Researcher: The target is an orphan protein from Alteromonadales: MCVLSIIQSEVVDDTNIELLQDKLNHYLCYILDGQLEKEEPHKYALPKRIELIIGHTQTDTLTNFLEQLVPILSSENISFVLKTE

The starting binder is a nanobody: QVQLVESGGGLVQAGGSLRLSCAASGRTSIINLMGWYRQAPGKQRELVAAINSDGGTAYGDFVKGRFTISRGNAKNTVYLQMNSLSVEDTAVYYCAAGYIQLSPKLRVTESQFHYWGQGTQVTVSS

Structure prediction before any mutation:
């Protein structure tokens, strides 16, 4: 399993959801645009998963975002896991 | 692994209209943000219009209702209808695309666009 982790320490709401989008898009570029394959071909051959790690309560903003996000990631065979700490 | 091809540019008289098209190909299922930027000689590239998969739109301040961005039925084509053109609109217009943008209230920065077309010249004569 090739796992890419995002740690989000702040509560995710309408004021900062774009920062999470930016981190996700950076990983998607890395996975999908050839950089991962070039740098780590062994990991590129494995199933990919993005993990979001939060230390706070999941807001409605984050919930709605994730509901839309997961099908999009699945279209590229990328799984998603939300973890709380 | 997304390619963007612009069409519809050209020479038009002031007051006239043009419709730009952009077709995306390749890994398009992940594309949720498309838009248009322009760059005039000696100026910074600036947002013209953007649209996300939910139909949310954003426009550059200079547009002032003259331009309209829309998506084709297949979701991998976007259009820019440009009306009431002036010489100030002369520039190279670039189609651009990004992955995740999931809000109807679309706030856009250039860094959200990861793929760019070659550009199409629009020239407005007086």
């Amino acid at each position: 399993m090739c796992v890419l982790s995002i740690i989000q320490s702040e509560v995710v709401d309408d004021t900062n959801i774009e920062l999470l989008q930016d981190k996700l898009n950076h990983y998607l570029c890395y996975i999908l645009d050839g950089q991962l394959e070039k740098e780590e071909p062994h990991k590129y051959a494995l199933p990919k998963r993005i993990e979001l790690i939060i230390g706070h309560t999941q807001t409605d903003t984050l919930t709605n975002f994730l509901e839309q996000l997961v099908p999009i990631l699945s279209s590229e065979n990328i799984s998603f896991v939300l973890k709380t700490e | 692994q997304v390619q963007l091809v612009e069409s519809g540019g050209g020479l038009v008289q002031a007051g006239g209209s043009l419709r730009l098209s952009c077709a995306a190909s390749g890994r398009t299922s992940i594309i949720n943000l498309m838009g248009w930027y322009r760059q005039a000689p000696g100026k910074q590239r600036e947002l013209v219009a953007a649209i996300n998969s939910d139909g949310g739109t954003a426009y550059g301040d200079f547009v002032k209702g003259r331009f309209t961005i829309s998506r084709g039925n297949a979701k991998n084509t976007v259009y820019l209808q440009m009306n009431s053109l002036s010489v100030e609109d002369t520039a190279v217009y670039y189609c651009a695309a990004g992955y995740i943008q999931l809000s109807p209230k679309l706030r856009v920065t250039e860094s959200q666009f990861h793929y760019w077309g070659q550009g199409t010249q629009v020239t407005v004569s007086s």

Where do they meet?

Modeller: On a largely helical surface, where target L28, L32, F65, L69 and I72 form a hydrophobic patch alongside polar Q21 and N25 and acidic D33 and E76. Numbering is sequential along each chain. All structures and binding effects here are predictions, not experimental findings.

Researcher: The first mutant has R to K at position 27, Y to L at 99, L to I at 102 and Y to R at 115. Binder R27 pairs with target E76, both tyrosines hydrogen-bond to target D33, and L102 lies on the patch. Would the modelled grip loosen?

Modeller: Yes, it would, and no reliable pose emerges. Losing both bonds to D33 may contribute.

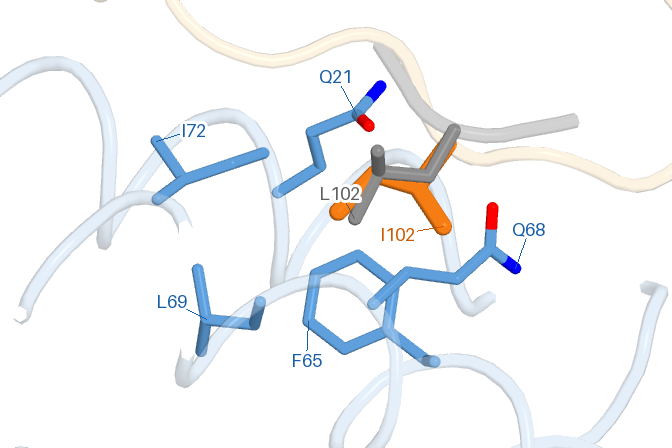
L to I at position 102 near target F65 and L69, with old side chains gray, new ones orange and target residues blue. The close-ups each come from a single predicted structure, whose polar contacts are dashed; the description keeps to bonds found in a majority of the models.

Researcher: Binder R107 bonds to target D14's backbone and pairs with E18. Is predicted binding impaired by R to M at position 107?

Modeller: No, it's preserved. Methionine makes no lasting contact, so those links seem dispensable. The parent sequence, our best so far, stays.

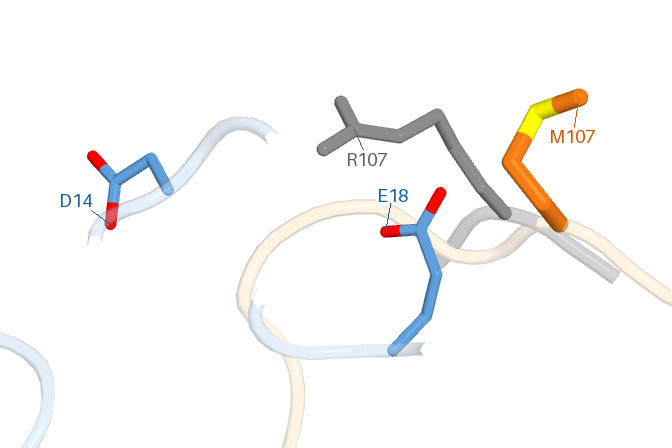
R to M at position 107, near target D14 and E18.

Researcher: Assume R to G at position 27, S to R at 29, I to P at 30 and Y to A at 99. The first three, in CDR1, touch target E76, while Y99 covers target L28, C29 and L32. Is binding predicted to drop?

Modeller: Yes, sharply, with no dependable pose. Glycine, proline and alanine probably strip away packing or distort the loops.

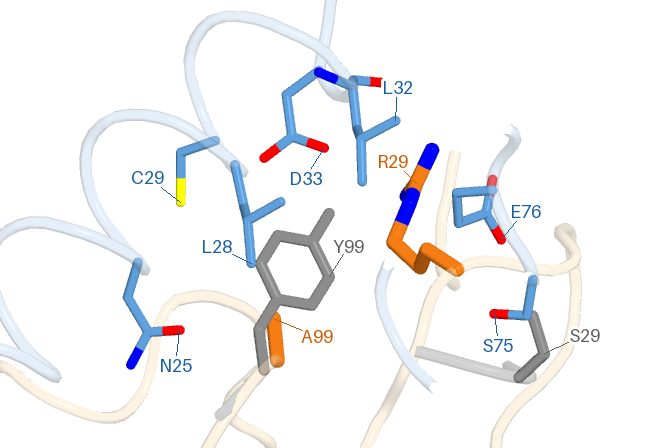
S to R at position 29 and Y to A at 99, overlaid on the earlier pose near target D33 and E76.

Researcher: L102, in CDR3, rests against target F65, Q68, L69 and I72. What would you expect from L to T at position 102?

Modeller: Expect weaker binding, likely. Threonine adds a hydrogen bond to target Q21 but packs only against Q68. The bond apparently cannot repay the lost hydrophobic burial.

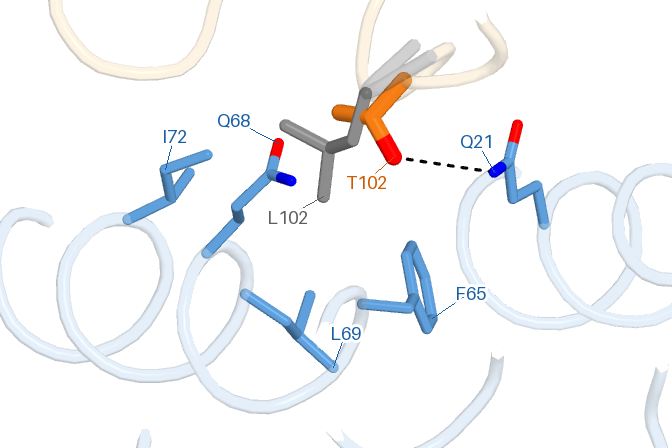
L to T at position 102, near target Q21, F65 and Q68.

Researcher: D54, in CDR2, just grazes target Q68. With D to G at position 54, would the modelled grip loosen?

Modeller: No, it would tighten, and this becomes the parent sequence. Glycine has no stable contact to explain that, though shedding negative charge may suit an acidic target.

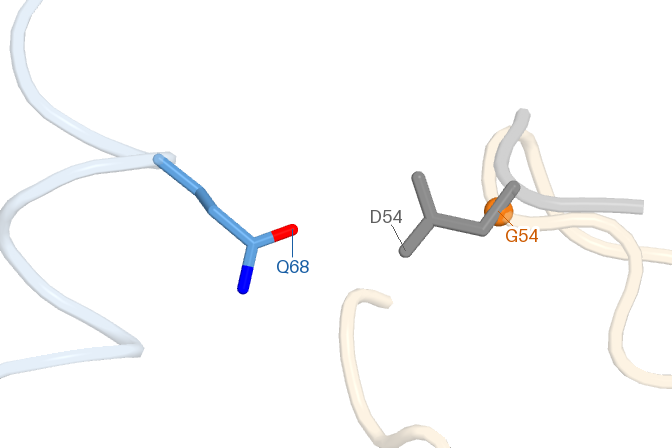
D to G at position 54, near target Q68.

Researcher: Binder Y99 covers target L28, C29 and L32 and bonds to D33. Is predicted binding impaired by Y to H at position 99?

Modeller: Yes, impaired. Histidine keeps L28 and C29 but loses L32 and D33, probably because it is too short.

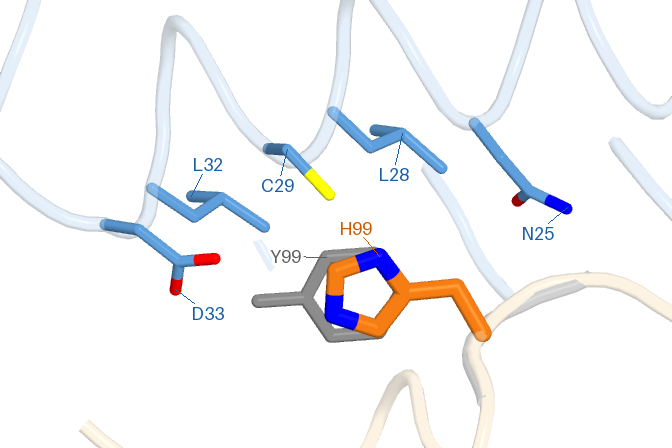
Y to H at position 99, near target L32 and D33.

Researcher: Assume I to K at position 30 and S to H at 103. Binder I30 nestles among target L28, L32, I72 and E76, while S103 skims target I17, E18 and Q21. Is binding predicted to drop?

Modeller: Yes, steeply, and the pose becomes uncertain. Burying lysine's charge among hydrophobic residues is a plausible cause, though not isolated.

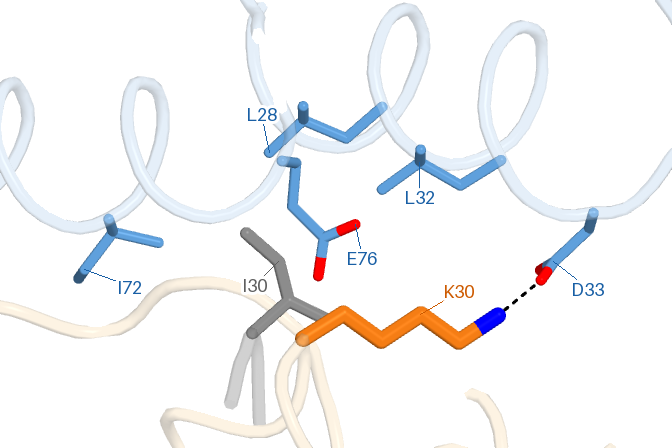
I to K at position 30, near target L28, L32 and I72.

Researcher: Binder R27 holds target L32 and E76, whereas S103 hardly engages. What would you expect from R to I at position 27 with S to L at 103?

Modeller: Expect weaker binding, likely. Leucine gains packing against target I17, E18, Q21 and F65, but isoleucine loses arginine's contacts, which may matter more.

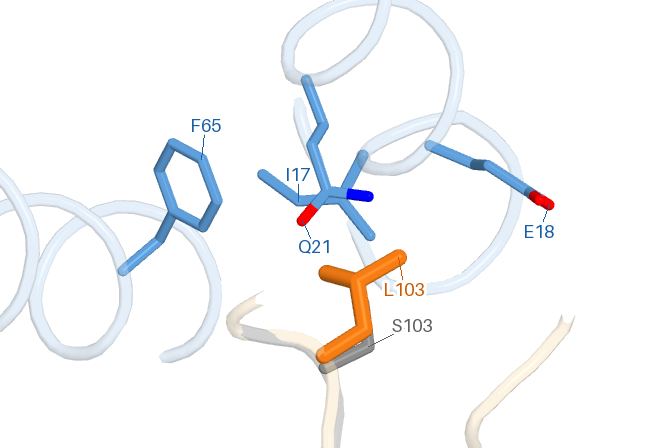
S to L at position 103, near target I17, E18, Q21 and F65.

Researcher: Take R to L at position 27, again removing target E76's partner, with H to A at 114, which touches target N25 and C29. Would the modelled grip loosen?

Modeller: Yes, greatly, leaving no trustworthy pose. Weakening CDR1 and CDR3 together may remove too much support.

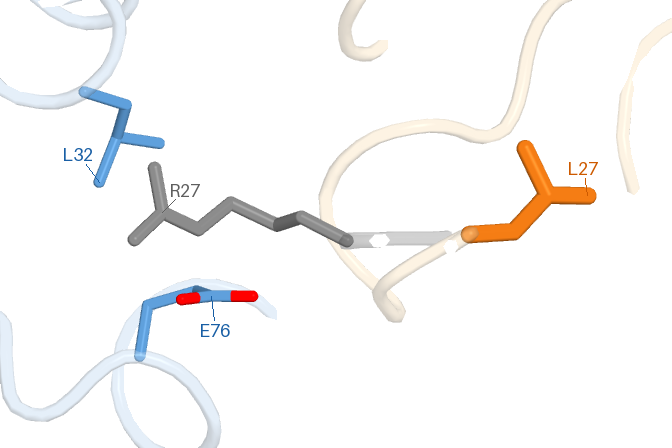
R to L at position 27, near target L32 and E76.

Researcher: Binder R27 and I30 meet target L32 and E76, and Y99 and Y115 bond to target D33. Is predicted binding impaired by R to Y at position 27, I to W at 30, Y to V at 99 and Y to F at 115?

Modeller: Yes, severely, and no placement is convincing. Both acids lose polar partners and tryptophan may crowd the patch, but the effects cannot be separated.

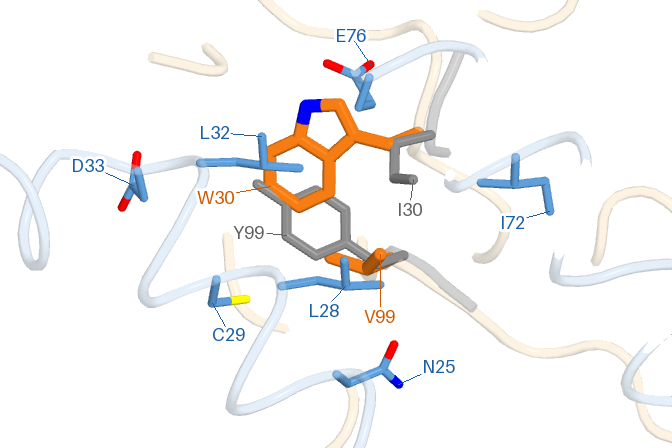
I to W at position 30 and Y to V at 99, near target L32, D33 and I72.

Researcher: Assume S to F at position 29, Y to T at 99, I to Y at 100 and L to R at 102. The first two bond to target E76 and D33 respectively, and the others fill the patch. Is binding predicted to drop?

Modeller: Yes, heavily, with no settled pose. The patch probably accommodates extra bulk and charge poorly.

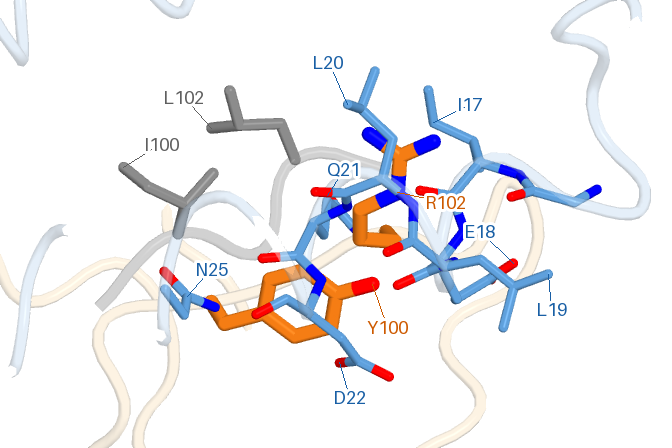
I to Y at position 100 and L to R at 102, overlaid on the earlier pose near target Q21 and N25.

Researcher: Binder I100 contacts target N25, L28, F65, L69 and I72, and H114 touches target N25 and C29. What would you expect from I to L at position 100 with H to R at 114?

Modeller: Expect stronger binding, probably, and both enter the parent sequence. Leucine trades target F65 for L24, keeping its backbone bond to N25, while arginine forms a salt bridge with target D33. Better shape, charge pairing or both could be responsible.

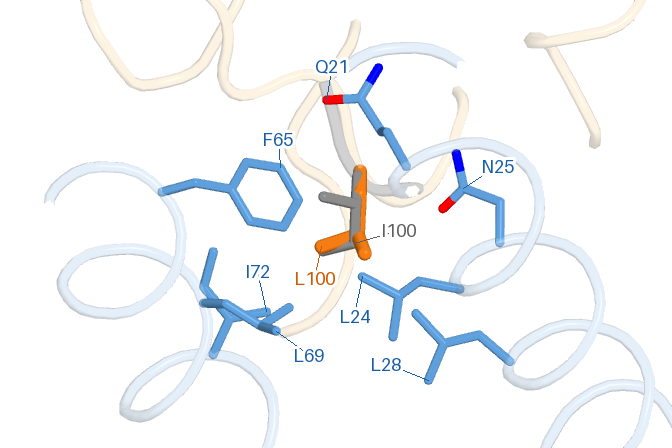
I to L at position 100, near target L24, L28 and F65.

Researcher: Binder N32 leans on target I72, and S103 brushes target Q21. With N to S at position 32 and S to G at 103, would the modelled grip loosen?

Modeller: Yes, it would. Neither replacement keeps a contact, and binder L102 also loses target I72. Glycine may leave CDR3 too flexible.

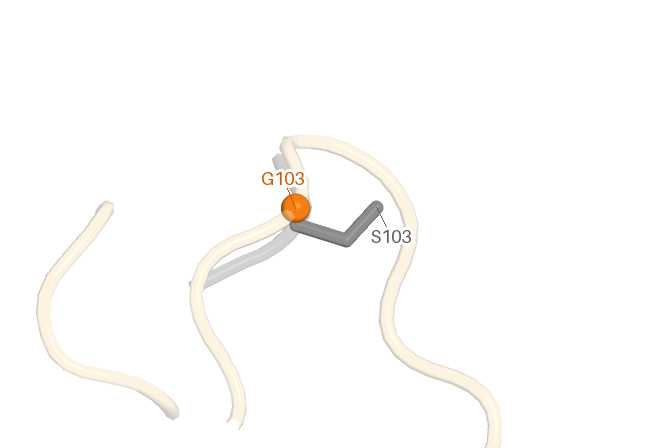
S to G at position 103, with no target residue close enough to draw.

Researcher: Binder Y99 now packs against target D33 as well as bonding to it. Is predicted binding impaired by Y to F at position 99?

Modeller: Yes, impaired. Like histidine, phenylalanine retains only target L28 and C29. Tyrosine's hydroxyl apparently anchors the ring by reaching D33.

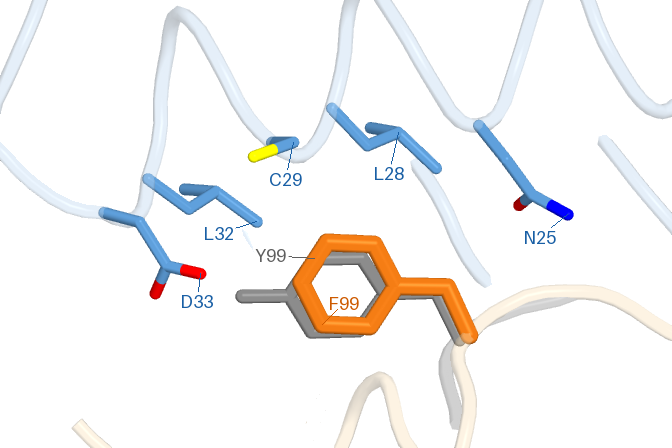
Y to F at position 99, near target L28, C29 and D33.

Researcher: Assume S to N at position 29, which now bonds to target S75 and E76, and L to K at 102, on the patch. Is binding predicted to drop?

Modeller: Yes, drastically, without a credible pose. As with threonine, position 102 seems to need a hydrophobic side chain, although asparagine may share the blame.

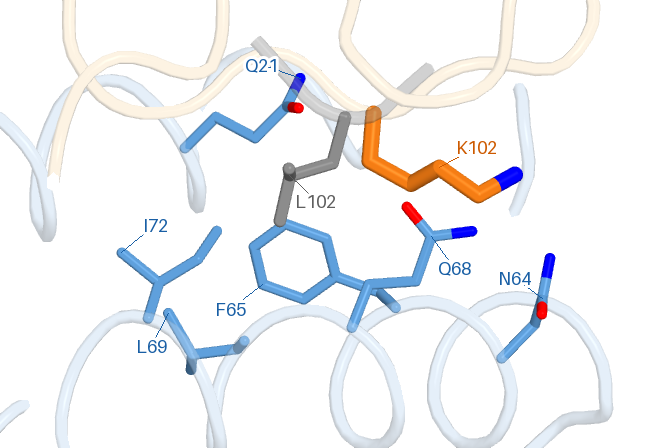
L to K at position 102, near target F65, L69 and I72.

Researcher: Binder N32 touches target I72, and R114 meets target C29 and D33. What would you expect from N to S at position 32 with R to H at 114?

Modeller: Expect weaker binding, likely. Serine leaves I72, and histidine keeps C29 without the salt bridge. Either loss could matter.

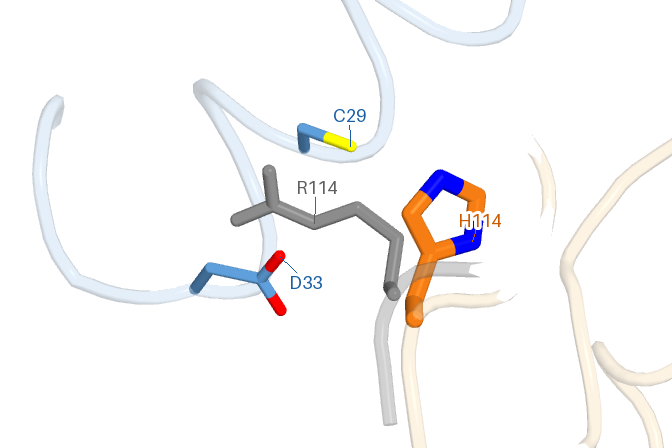
R to H at position 114, near target C29 and D33.

Researcher: Take S to R at position 29, N to F at 32, S to F at 103 and Y to F at 115. In order, the originals meet target S75 and E76, I72, Q21 faintly, and D33. Would the modelled grip loosen?

Modeller: Yes, greatly. Binder R29 pairs with target E76 and F32 reaches the patch, but F103 and F115 sit idle, the pose shifts, and R27 leaves target L32. The new contacts seem to displace a better arrangement.

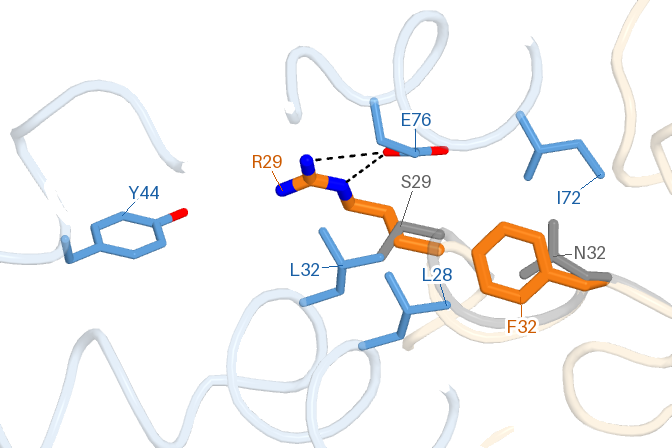
S to R at position 29 and N to F at 32 near target L32, I72 and E76, with the old binder overlaid on the new pose.

Researcher: Consider N to G at position 32, A to N at 58, G to N at 98 and S to K at 111. Only binder N32 has a steady contact, with target I72. Is predicted binding impaired?

Modeller: Not at all; it's enhanced, and all four join the parent sequence. Of these, only N98 touches the target, at N25. Binder Q1 gains bonds to target D33, while R27 and I30 shed some contacts. The new packing may help, but no mutation is isolated.

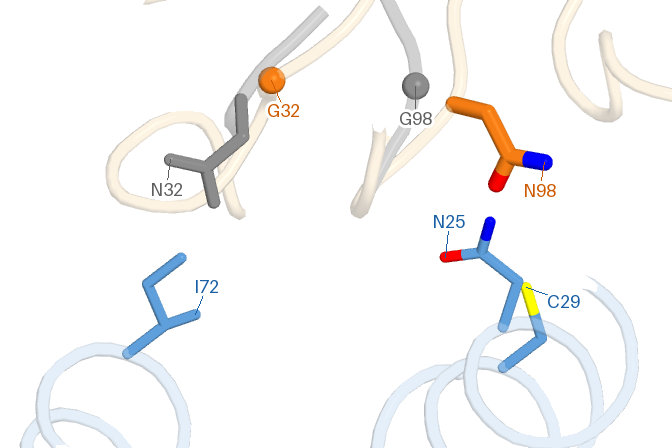
G to N at position 98 and N to G at 32, near target N25, C29 and I72.

Researcher: Assume N to S at position 98, shortening the side chain against target N25. Is binding predicted to drop?

Modeller: Yes, predicted to drop. Serine scarcely reaches N25, suggesting that asparagine's length is useful.

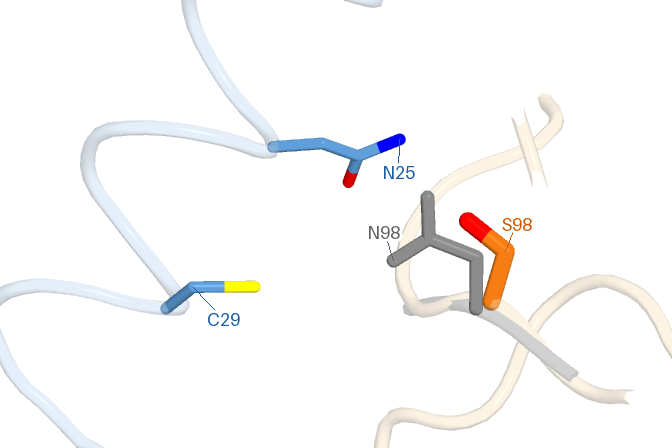
N to S at position 98, near target N25 and C29.

Researcher: Which design is best overall?

Modeller: The one carrying G32, G54, N58, N98, L100, K111 and R114, predicted to bind far better than the start: QVQLVESGGGLVQAGGSLRLSCAASGRTSIIGLMGWYRQAPGKQRELVAAINSGGGTNYGDFVKGRFTISRGNAKNTVYLQMNSLSVEDTAVYYCAANYLQLSPKLRVTEKQFRYWGQGTQVTVSS

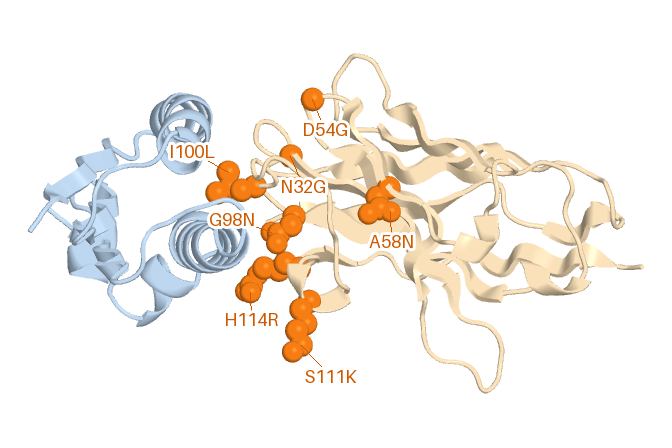
The final complex, with the target pale blue, the binder pale orange and side chains that differ from the start as orange spheres.

Researcher: What does this target want from a binder?

Modeller: The predictions favor aliphatic side chains on the hydrophobic patch: binder I30, L100 and L102, with the leucines' backbones bonding to target N25 and Q21. They favor tyrosine at 99, for both ring and hydroxyl, and asparagine over serine at 98. Around these, they favor hydrogen-bond donors and positive charge: binder R27 and S29 at target E76, Y115 at target D33, and R114 at target C29, though its salt bridge to D33 is absent from the final model.

They disfavor polar or charged replacements on the patch, and combinations that remove the acids' partners or add bulky aromatics. New contacts alone do not assure a predicted gain, while a change at the fringe, like glycine at 54, can bring one.